Mutating a nanobody against an AlpA family regulator

The target was an AlpA family transcriptional regulator from Escherichia. All structures and binding outcomes here were computed, and none was measured.

Target sequence: MQLLNQGKRLIRLPEVMLLTGRCRASIYKDINANVFPKPIKTGPRSVAWVEGEISDWIDNKIKERKV

Starting nanobody: EVQLVESGGGLVQAGDSLRLSCTASGRTVNTLTTAWFRQAPGKEREFVSVIASLLGLEDYADSVRGRFSISADSAKNTVYLQMNSLKPEDTAVYYCAVSSNFEIEEVLENPEELHWGQGTQVTVSS

The two are predicted to dock like this:
Amino acid sequence: MQLLNQGKRLIRLPEVMLLTGRCRASIYKDINANVFPKPIKTGPRSVAWVEGEISDWIDNKIKERKV
Amino acid sequence: EVQLVESGGGLVQAGDSLRLSCTASGRTVNTLTTAWFRQAPGKEREFVSVIASLLGLEDYADSVRGRFSISADSAKNTVYLQMNSLKPEDTAVYYCAVSSNFEIEEVLENPEELHWGQGTQVTVSS
Repeated sequence: MQLLNQGKRLIRLPEVMLLTGRCRASIYKDINANVFPKPIKTGPRSVAWVEGEISDWIDNKIKERKV
Repeated sequence: EVQLVESGGGLVQAGDSLRLSCTASGRTVNTLTTAWFRQAPGKEREFVSVIASLLGLEDYADSVRGRFSISADSAKNTVYLQMNSLKPEDTAVYYCAVSSNFEIEEVLENPEELHWGQGTQVTVSS
């Protein structure tokens, strides 16, 4: 049985903070500045992030270190 | 830090419209979750509407859905509550409140953590 690509998983803000090491305020600031992945709407009052987009953001930060 | 000025209340007839304004200073409304609550005499404060424009979210209490609409104008740093087809049961003091938390359920479940305006009276006569 082949596992699905976890890059399609939706994760909530606490896990986004854990994965990126960023606080709530920094995440929203960077969303407002268009330099952090925007979440998707999962309900009238709720959002979630695509895990793969968070992973890509991390990968890009790692690449910036080499420059 | 953030300060709120509410306006737009008044006395109107059933079926009329009013637009309430909540103007913020010290923070931009794009960085805030803004909610409207109301409290009628002898009743508990109740949720009316909420907007988190940064995330494209808005929601309404069932009692006002389809009659009220919430919007934000970042140029004026103001959140509006357009109230159409007003009924006598809409009579209340309306409050805007803000939070820097975009987890709307947490915002609405923890009203003591919000920054509150002073309220504006809306009276709808039959």

Residues are numbered sequentially along each chain, without an antibody numbering scheme. In the starting design, CDR2 presented a group of leucines: L54 lay against target Y28, I31 and N32, L55 against target P39 and V47, and L57 across target K41, R45, S46 and V47. Binder D59 rested on target P44 and R45, forming a salt bridge with the arginine. From CDR3, I104 and L108 also leaned on that arginine, and E105 paired with its charge. Binder N101 hydrogen-bonded to target R24, while binder F102 and E103 met target Y28 and L13, respectively.

Each variant was built from and compared with the reference, meaning the best design up to that point. All mutations were in the binder.

1. Flagging L54E, D59E and S100L: predicted to bind far more loosely than the reference. The variant could not be placed reliably, so its contacts were unknown. Putting a charge against target Y28 and I31 was a plausible cost, but L54E was not tested separately.

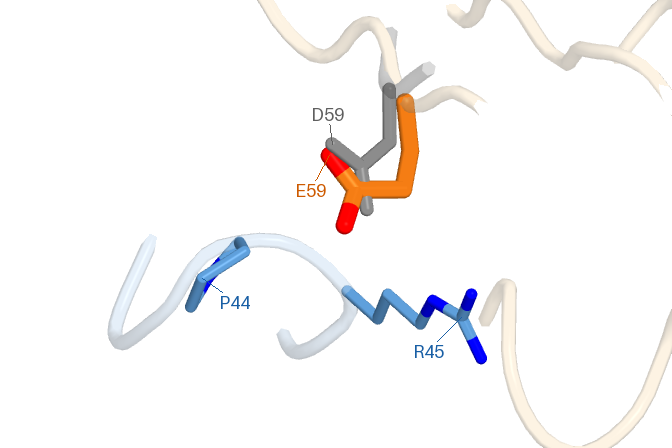
D59E near target P44 and R45, with the old side chain gray, the new one orange and target residues blue. In every panel, a dashed line is a polar contact in that particular model; the text counts only contacts that most of the models share.

2. With T31A and L57D, predicted affinity fell sharply. No dependable pose emerged. Binder T31 had only grazed target N32, so suspicion fell on L57D: despite the nearby positive charges of target K41 and R45, aspartate probably could not replace leucine's nonpolar surface.

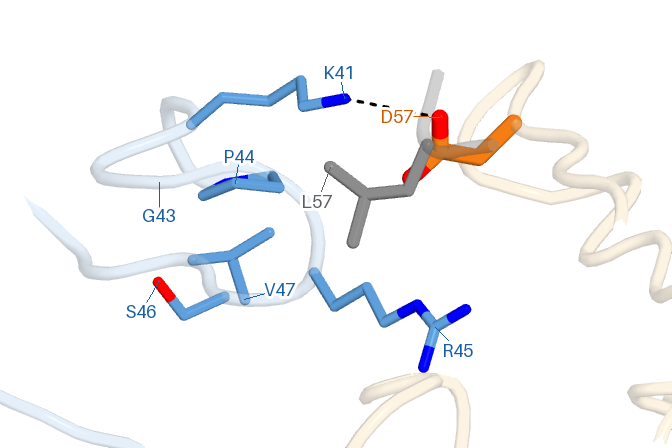
L57D beside target K41 and G43 through V47.

3. The bottom line on L54H, G56A and N101D was much poorer predicted binding. The binding geometry was uncertain. Histidine brought polarity to a position facing target Y28 and I31, and alanine restricted a flexible backbone, but neither effect could be separated from the change opposite target R24.

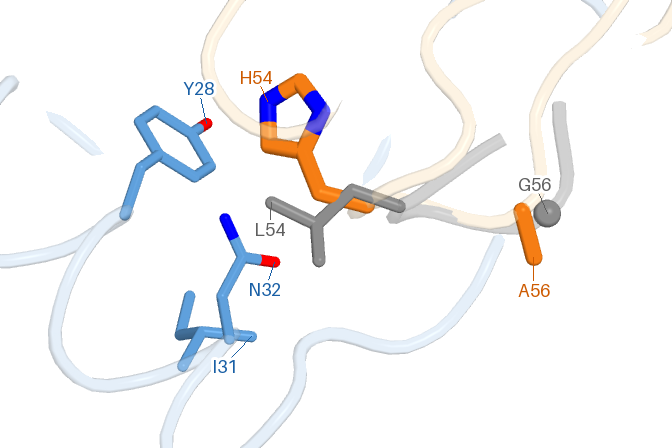
L54H and G56A with target Y28, I31 and N32.

4. When L57F, E58D and D59G were made, modelled binding was far worse. The complex was too uncertain to read. Glycine necessarily gave up the side-chain salt bridge to target R45, and phenylalanine may have fitted poorly where binder L57 had lain.

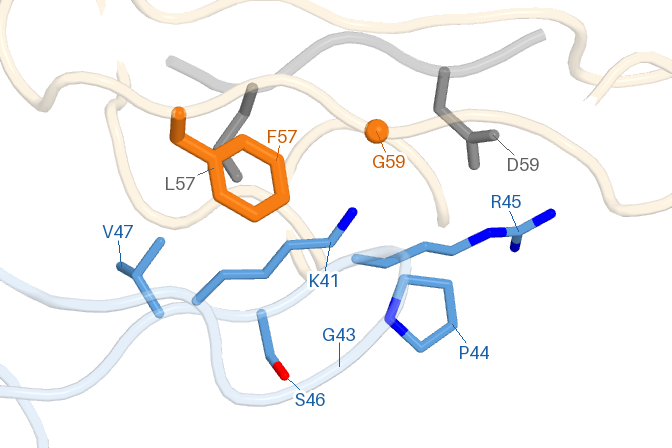
L57F and D59G beside target K41 and G43 through V47.

5. Flagging N30Q, S100L and F102W: computed to be much looser. There was no trustworthy placement. Binder F102 had rested against target Y28, and enlarging both it and nearby S100 may have crowded CDR3.

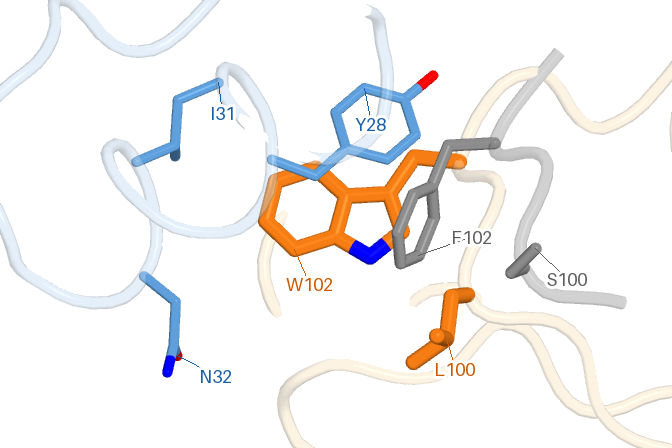
F102W and S100L with target Y28, I31 and N32.

6. With L54I alone, expected affinity decreased. Isoleucine still met target Y28, I31 and N32, but the hydrogen bond from binder N101 to target R24 disappeared. Isoleucine matches leucine in size and branches closer to the backbone, so shape appeared to matter here.

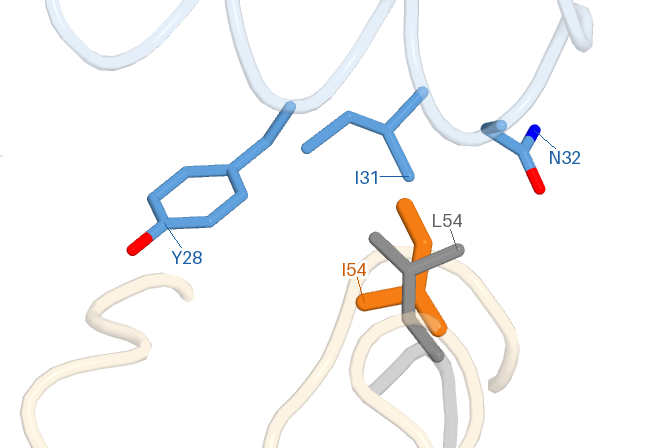
L54I against target Y28, I31 and N32.

7. The bottom line on F102Y, V107T and E113Y was poorer predicted binding. Binder Y102 stayed against target Y28 and added a backbone hydrogen bond, while the other mutated sites made no lasting contact. Binder F47 and N101 gained packing against target R45 and R24, respectively, but binder E105 lost its salt bridge. Added contacts thus did not guarantee improvement.

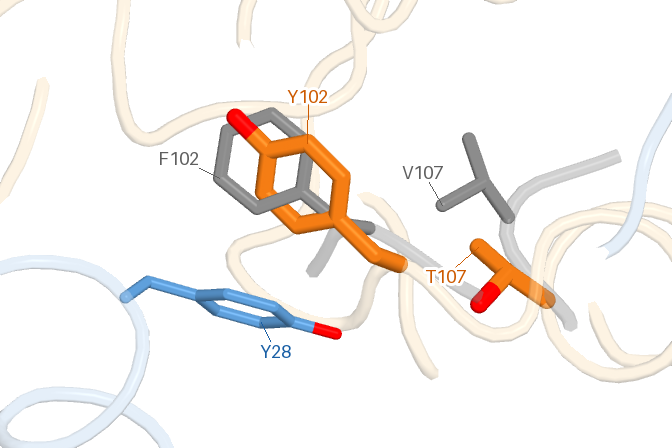
F102Y and V107T with target Y28.

8. When G56R was made, the nanobody was predicted to bind worse. Glycine had brushed target K41, and arginine merely brushed target K38. A positive charge near these lysines, or the loss of glycine's backbone freedom, could have been the cost.

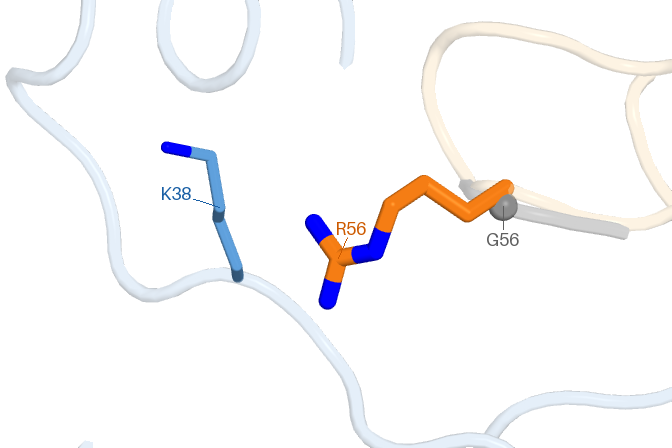
G56R near target K38.

9. Flagging F102M and E105Q: predicted to be tighter than the reference. Methionine kept the contact with target Y28, and glutamine replaced the salt bridge to target R45 with a hydrogen bond. CDR1 also engaged target N32, through a hydrogen bond from N30 and packing by T31. A flexible side chain at binder position 102 may have let that loop settle closer, though neither mutation was isolated. Both were carried forward.

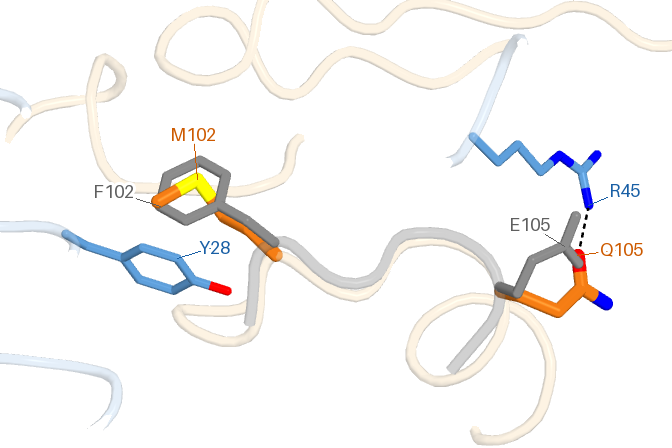
F102M and E105Q with target Y28 and R45.

10. With L55K, L57V and I104L, computed affinity dropped steeply. No reliable arrangement was found. Lysine put a charge where leucine had faced nonpolar target P39 and V47, and valine shortened binder position 57, either of which might have unsettled CDR2.

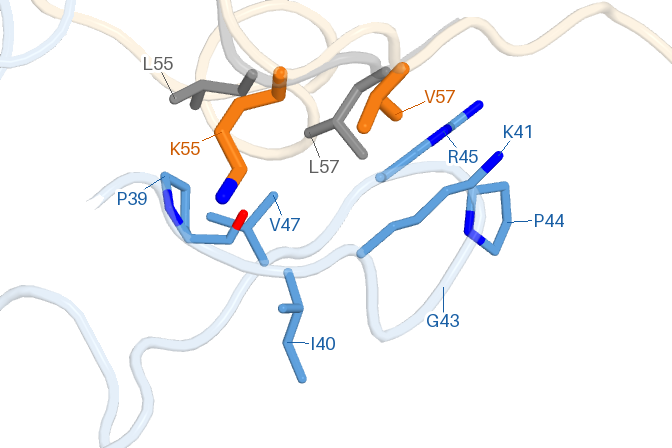
L57V and L55K, laid onto the earlier design's pose, near target P39, K41, R45 and V47.

11. The bottom line on D59E and N101W was far poorer modelled binding. Glutamate kept the salt bridge to target R45 but left target P44, and binder N30 lost its hydrogen bond to target N32. Meanwhile, the tryptophan lay against target R24, binder E103 paired with that arginine, and binder L55 reached target Y28. This mixed picture did not explain so large a loss.

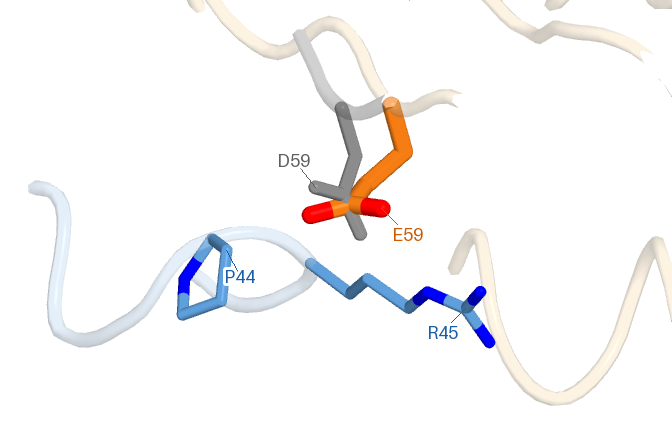
D59E beside target P44 and R45.

12. When L57A was made, predicted binding was much worse. Leucine had spanned target K41, R45, S46 and V47, whereas alanine only skimmed target P44 and V47. Binder L108 gained contact with target R45, but apparently could not make up for the missing hydrocarbon.

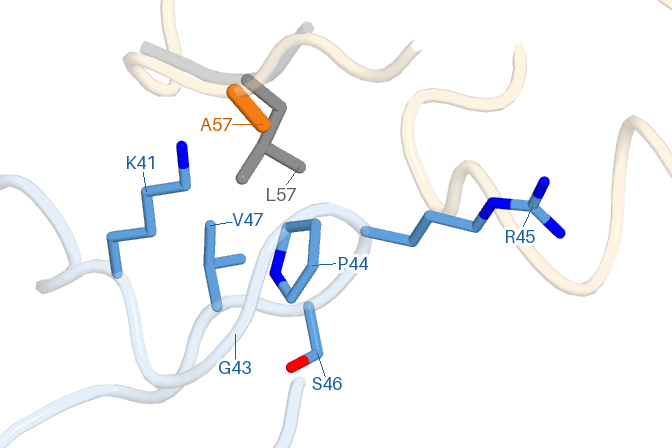
L57A with target K41 and G43 through V47.

13. Flagging L55F: modelled as tighter than the reference. Phenylalanine retained target P39 and V47 and also reached target Y28 and W49, suggesting that the ring filled this partly aromatic patch better than leucine. Binder T31 gained contact with target Y28, while binder D59 lost its packing against target P44. This variant became the reference.

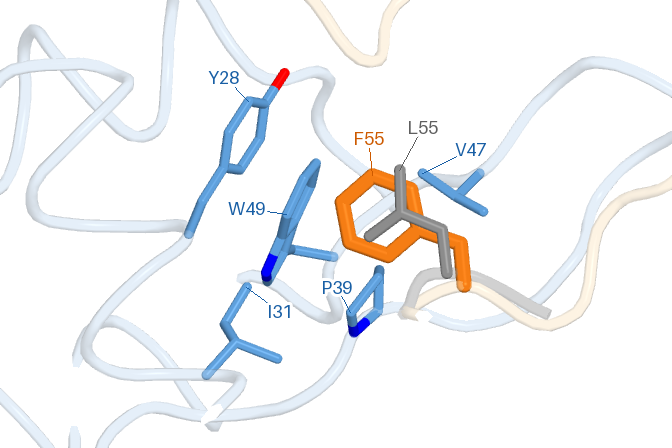
L55F among target Y28, I31, P39, V47 and W49.

14. With L57V alone, predicted affinity decreased. Valine held target K41 but gave up target R45, S46 and V47, although binder L108 again met the arginine. As with alanine, the side chain seemed too short for this surface.

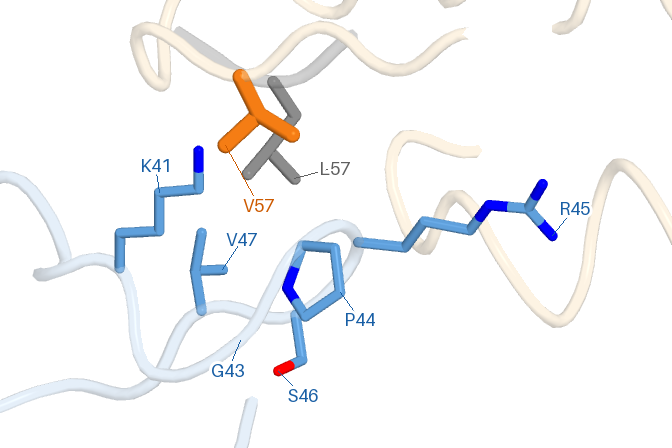
L57V with target K41 and G43 through V47.

15. The bottom line on L54V, S100A and E106D was much poorer expected binding. Valine kept target I31 and N32 but lost target Y28, and binder T31 no longer rested on target N32. Binder position 100 remained marginal, and position 106 lost its faint contact with target R24. Shortening L54 was a likely contributor, though it was not isolated.

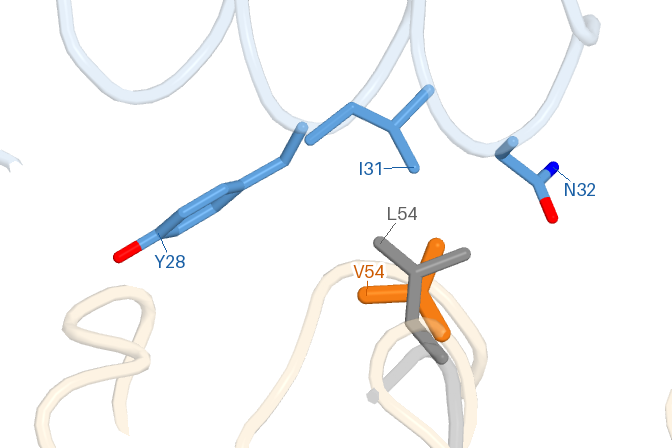
L54V with target Y28, I31 and N32.

16. When S100A, N101D and L108F were made, computed binding was far worse. Binder N101 had lain against target R24, but aspartate only grazed target R24 and Y28, forming no salt bridge. Phenylalanine settled on target R45 as binder Q105 lost its hydrogen bond there, possibly through competition for space. Binder T31 also lost its packing against target N32.

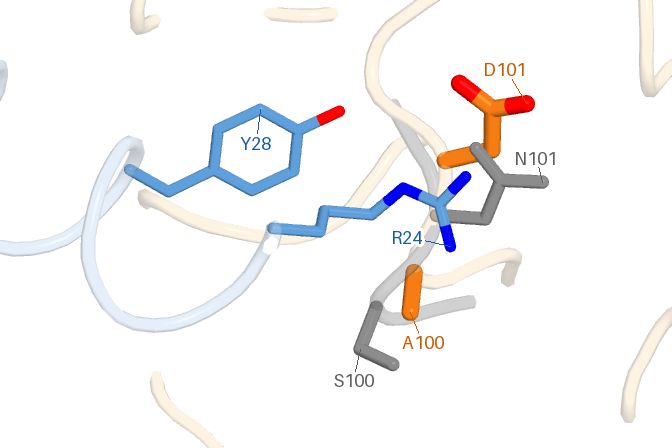
N101D and S100A near target R24 and Y28.

17. Flagging S53W, M102L and Q105D: predicted to be tighter. Aspartate turned the hydrogen bond to target R45 into a salt bridge. Leucine preserved methionine's packing and backbone hydrogen bond with target Y28, and tryptophan made only glancing contact with target N32. The charge pair may have helped, but credit could not be divided. All three mutations were kept.

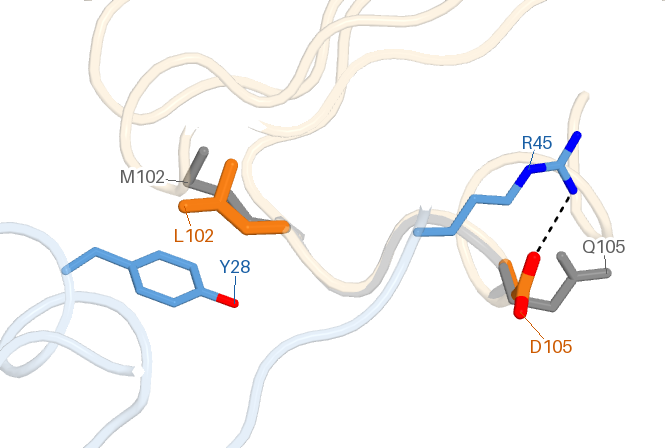
M102L and Q105D with target Y28 and R45.

18. With F55W and D59E, modelled affinity decreased. Tryptophan added target I31 to phenylalanine's contacts, and glutamate kept the salt bridge to target R45, but binder L57 lost its hold on target V47. Either the larger ring or the longer acid may have displaced it, and the reference stood.

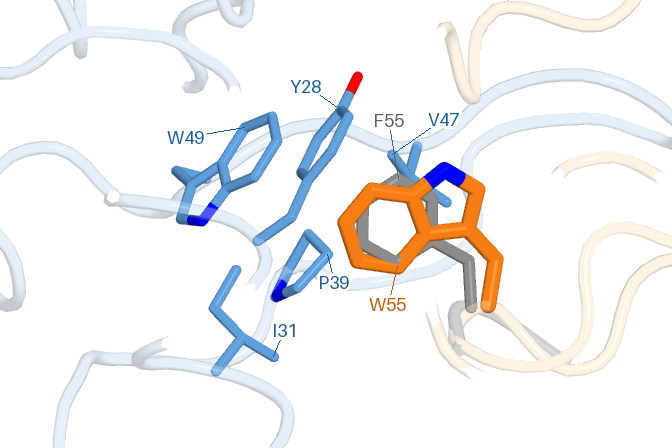
F55W among target Y28, I31, P39, V47 and W49.

The best design was variant 17, which carried S53W, L55F, F102L and E105D relative to the start. It was predicted to bind far better than the starting nanobody, and its interface was modelled with confidence.

Final nanobody: EVQLVESGGGLVQAGDSLRLSCTASGRTVNTLTTAWFRQAPGKEREFVSVIAWLFGLEDYADSVRGRFSISADSAKNTVYLQMNSLKPEDTAVYYCAVSSNLEIDEVLENPEELHWGQGTQVTVSS

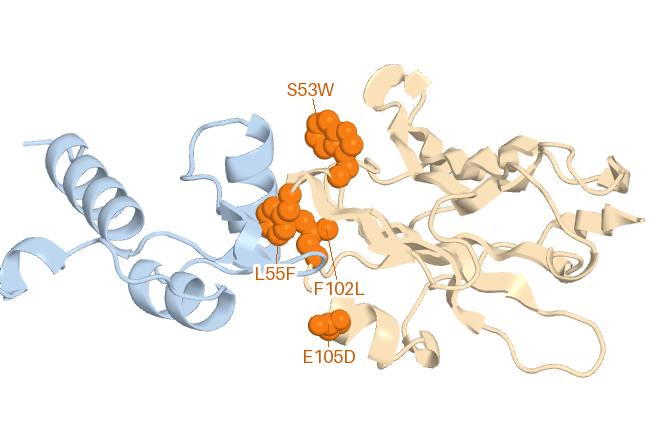
The whole final complex, with the target pale blue, the binder pale orange and side chains that differ from the start as orange spheres.

For this target, the predictions favored a closely fitted, nonpolar CDR2. That meant leucine at binder position 54 against target Y28, I31 and N32, phenylalanine at 55 against target Y28, P39, V47 and W49, and leucine at 57 across target K41 and R45 through V47. L55F was the only gain traced to a single mutation. Between these residues, binder G56 offered a backbone hydrogen bond to target K41.

Around that core, the favored design met target R45 with aspartates at binder positions 59 and 105 and isoleucine at 104, although glutamine at 105 also appeared in an improved variant. Methionine or leucine at binder position 102 accompanied predicted gains while facing target Y28. Binder N30 and T31 engaged target N32, binder N101 hydrogen-bonded to target R24, and binder E103 paired with target R12. These preferences were less certain, since none was tested alone.

The predictions argued against shortening binder L57, changing the branching of L54, or putting arginine at 56. Charges at binder positions 54, 55 or 57, glutamate at 59, and replacements of S100 or N101 appeared only in combinations with weaker predicted binding, which made them grounds for caution without establishing their individual effects.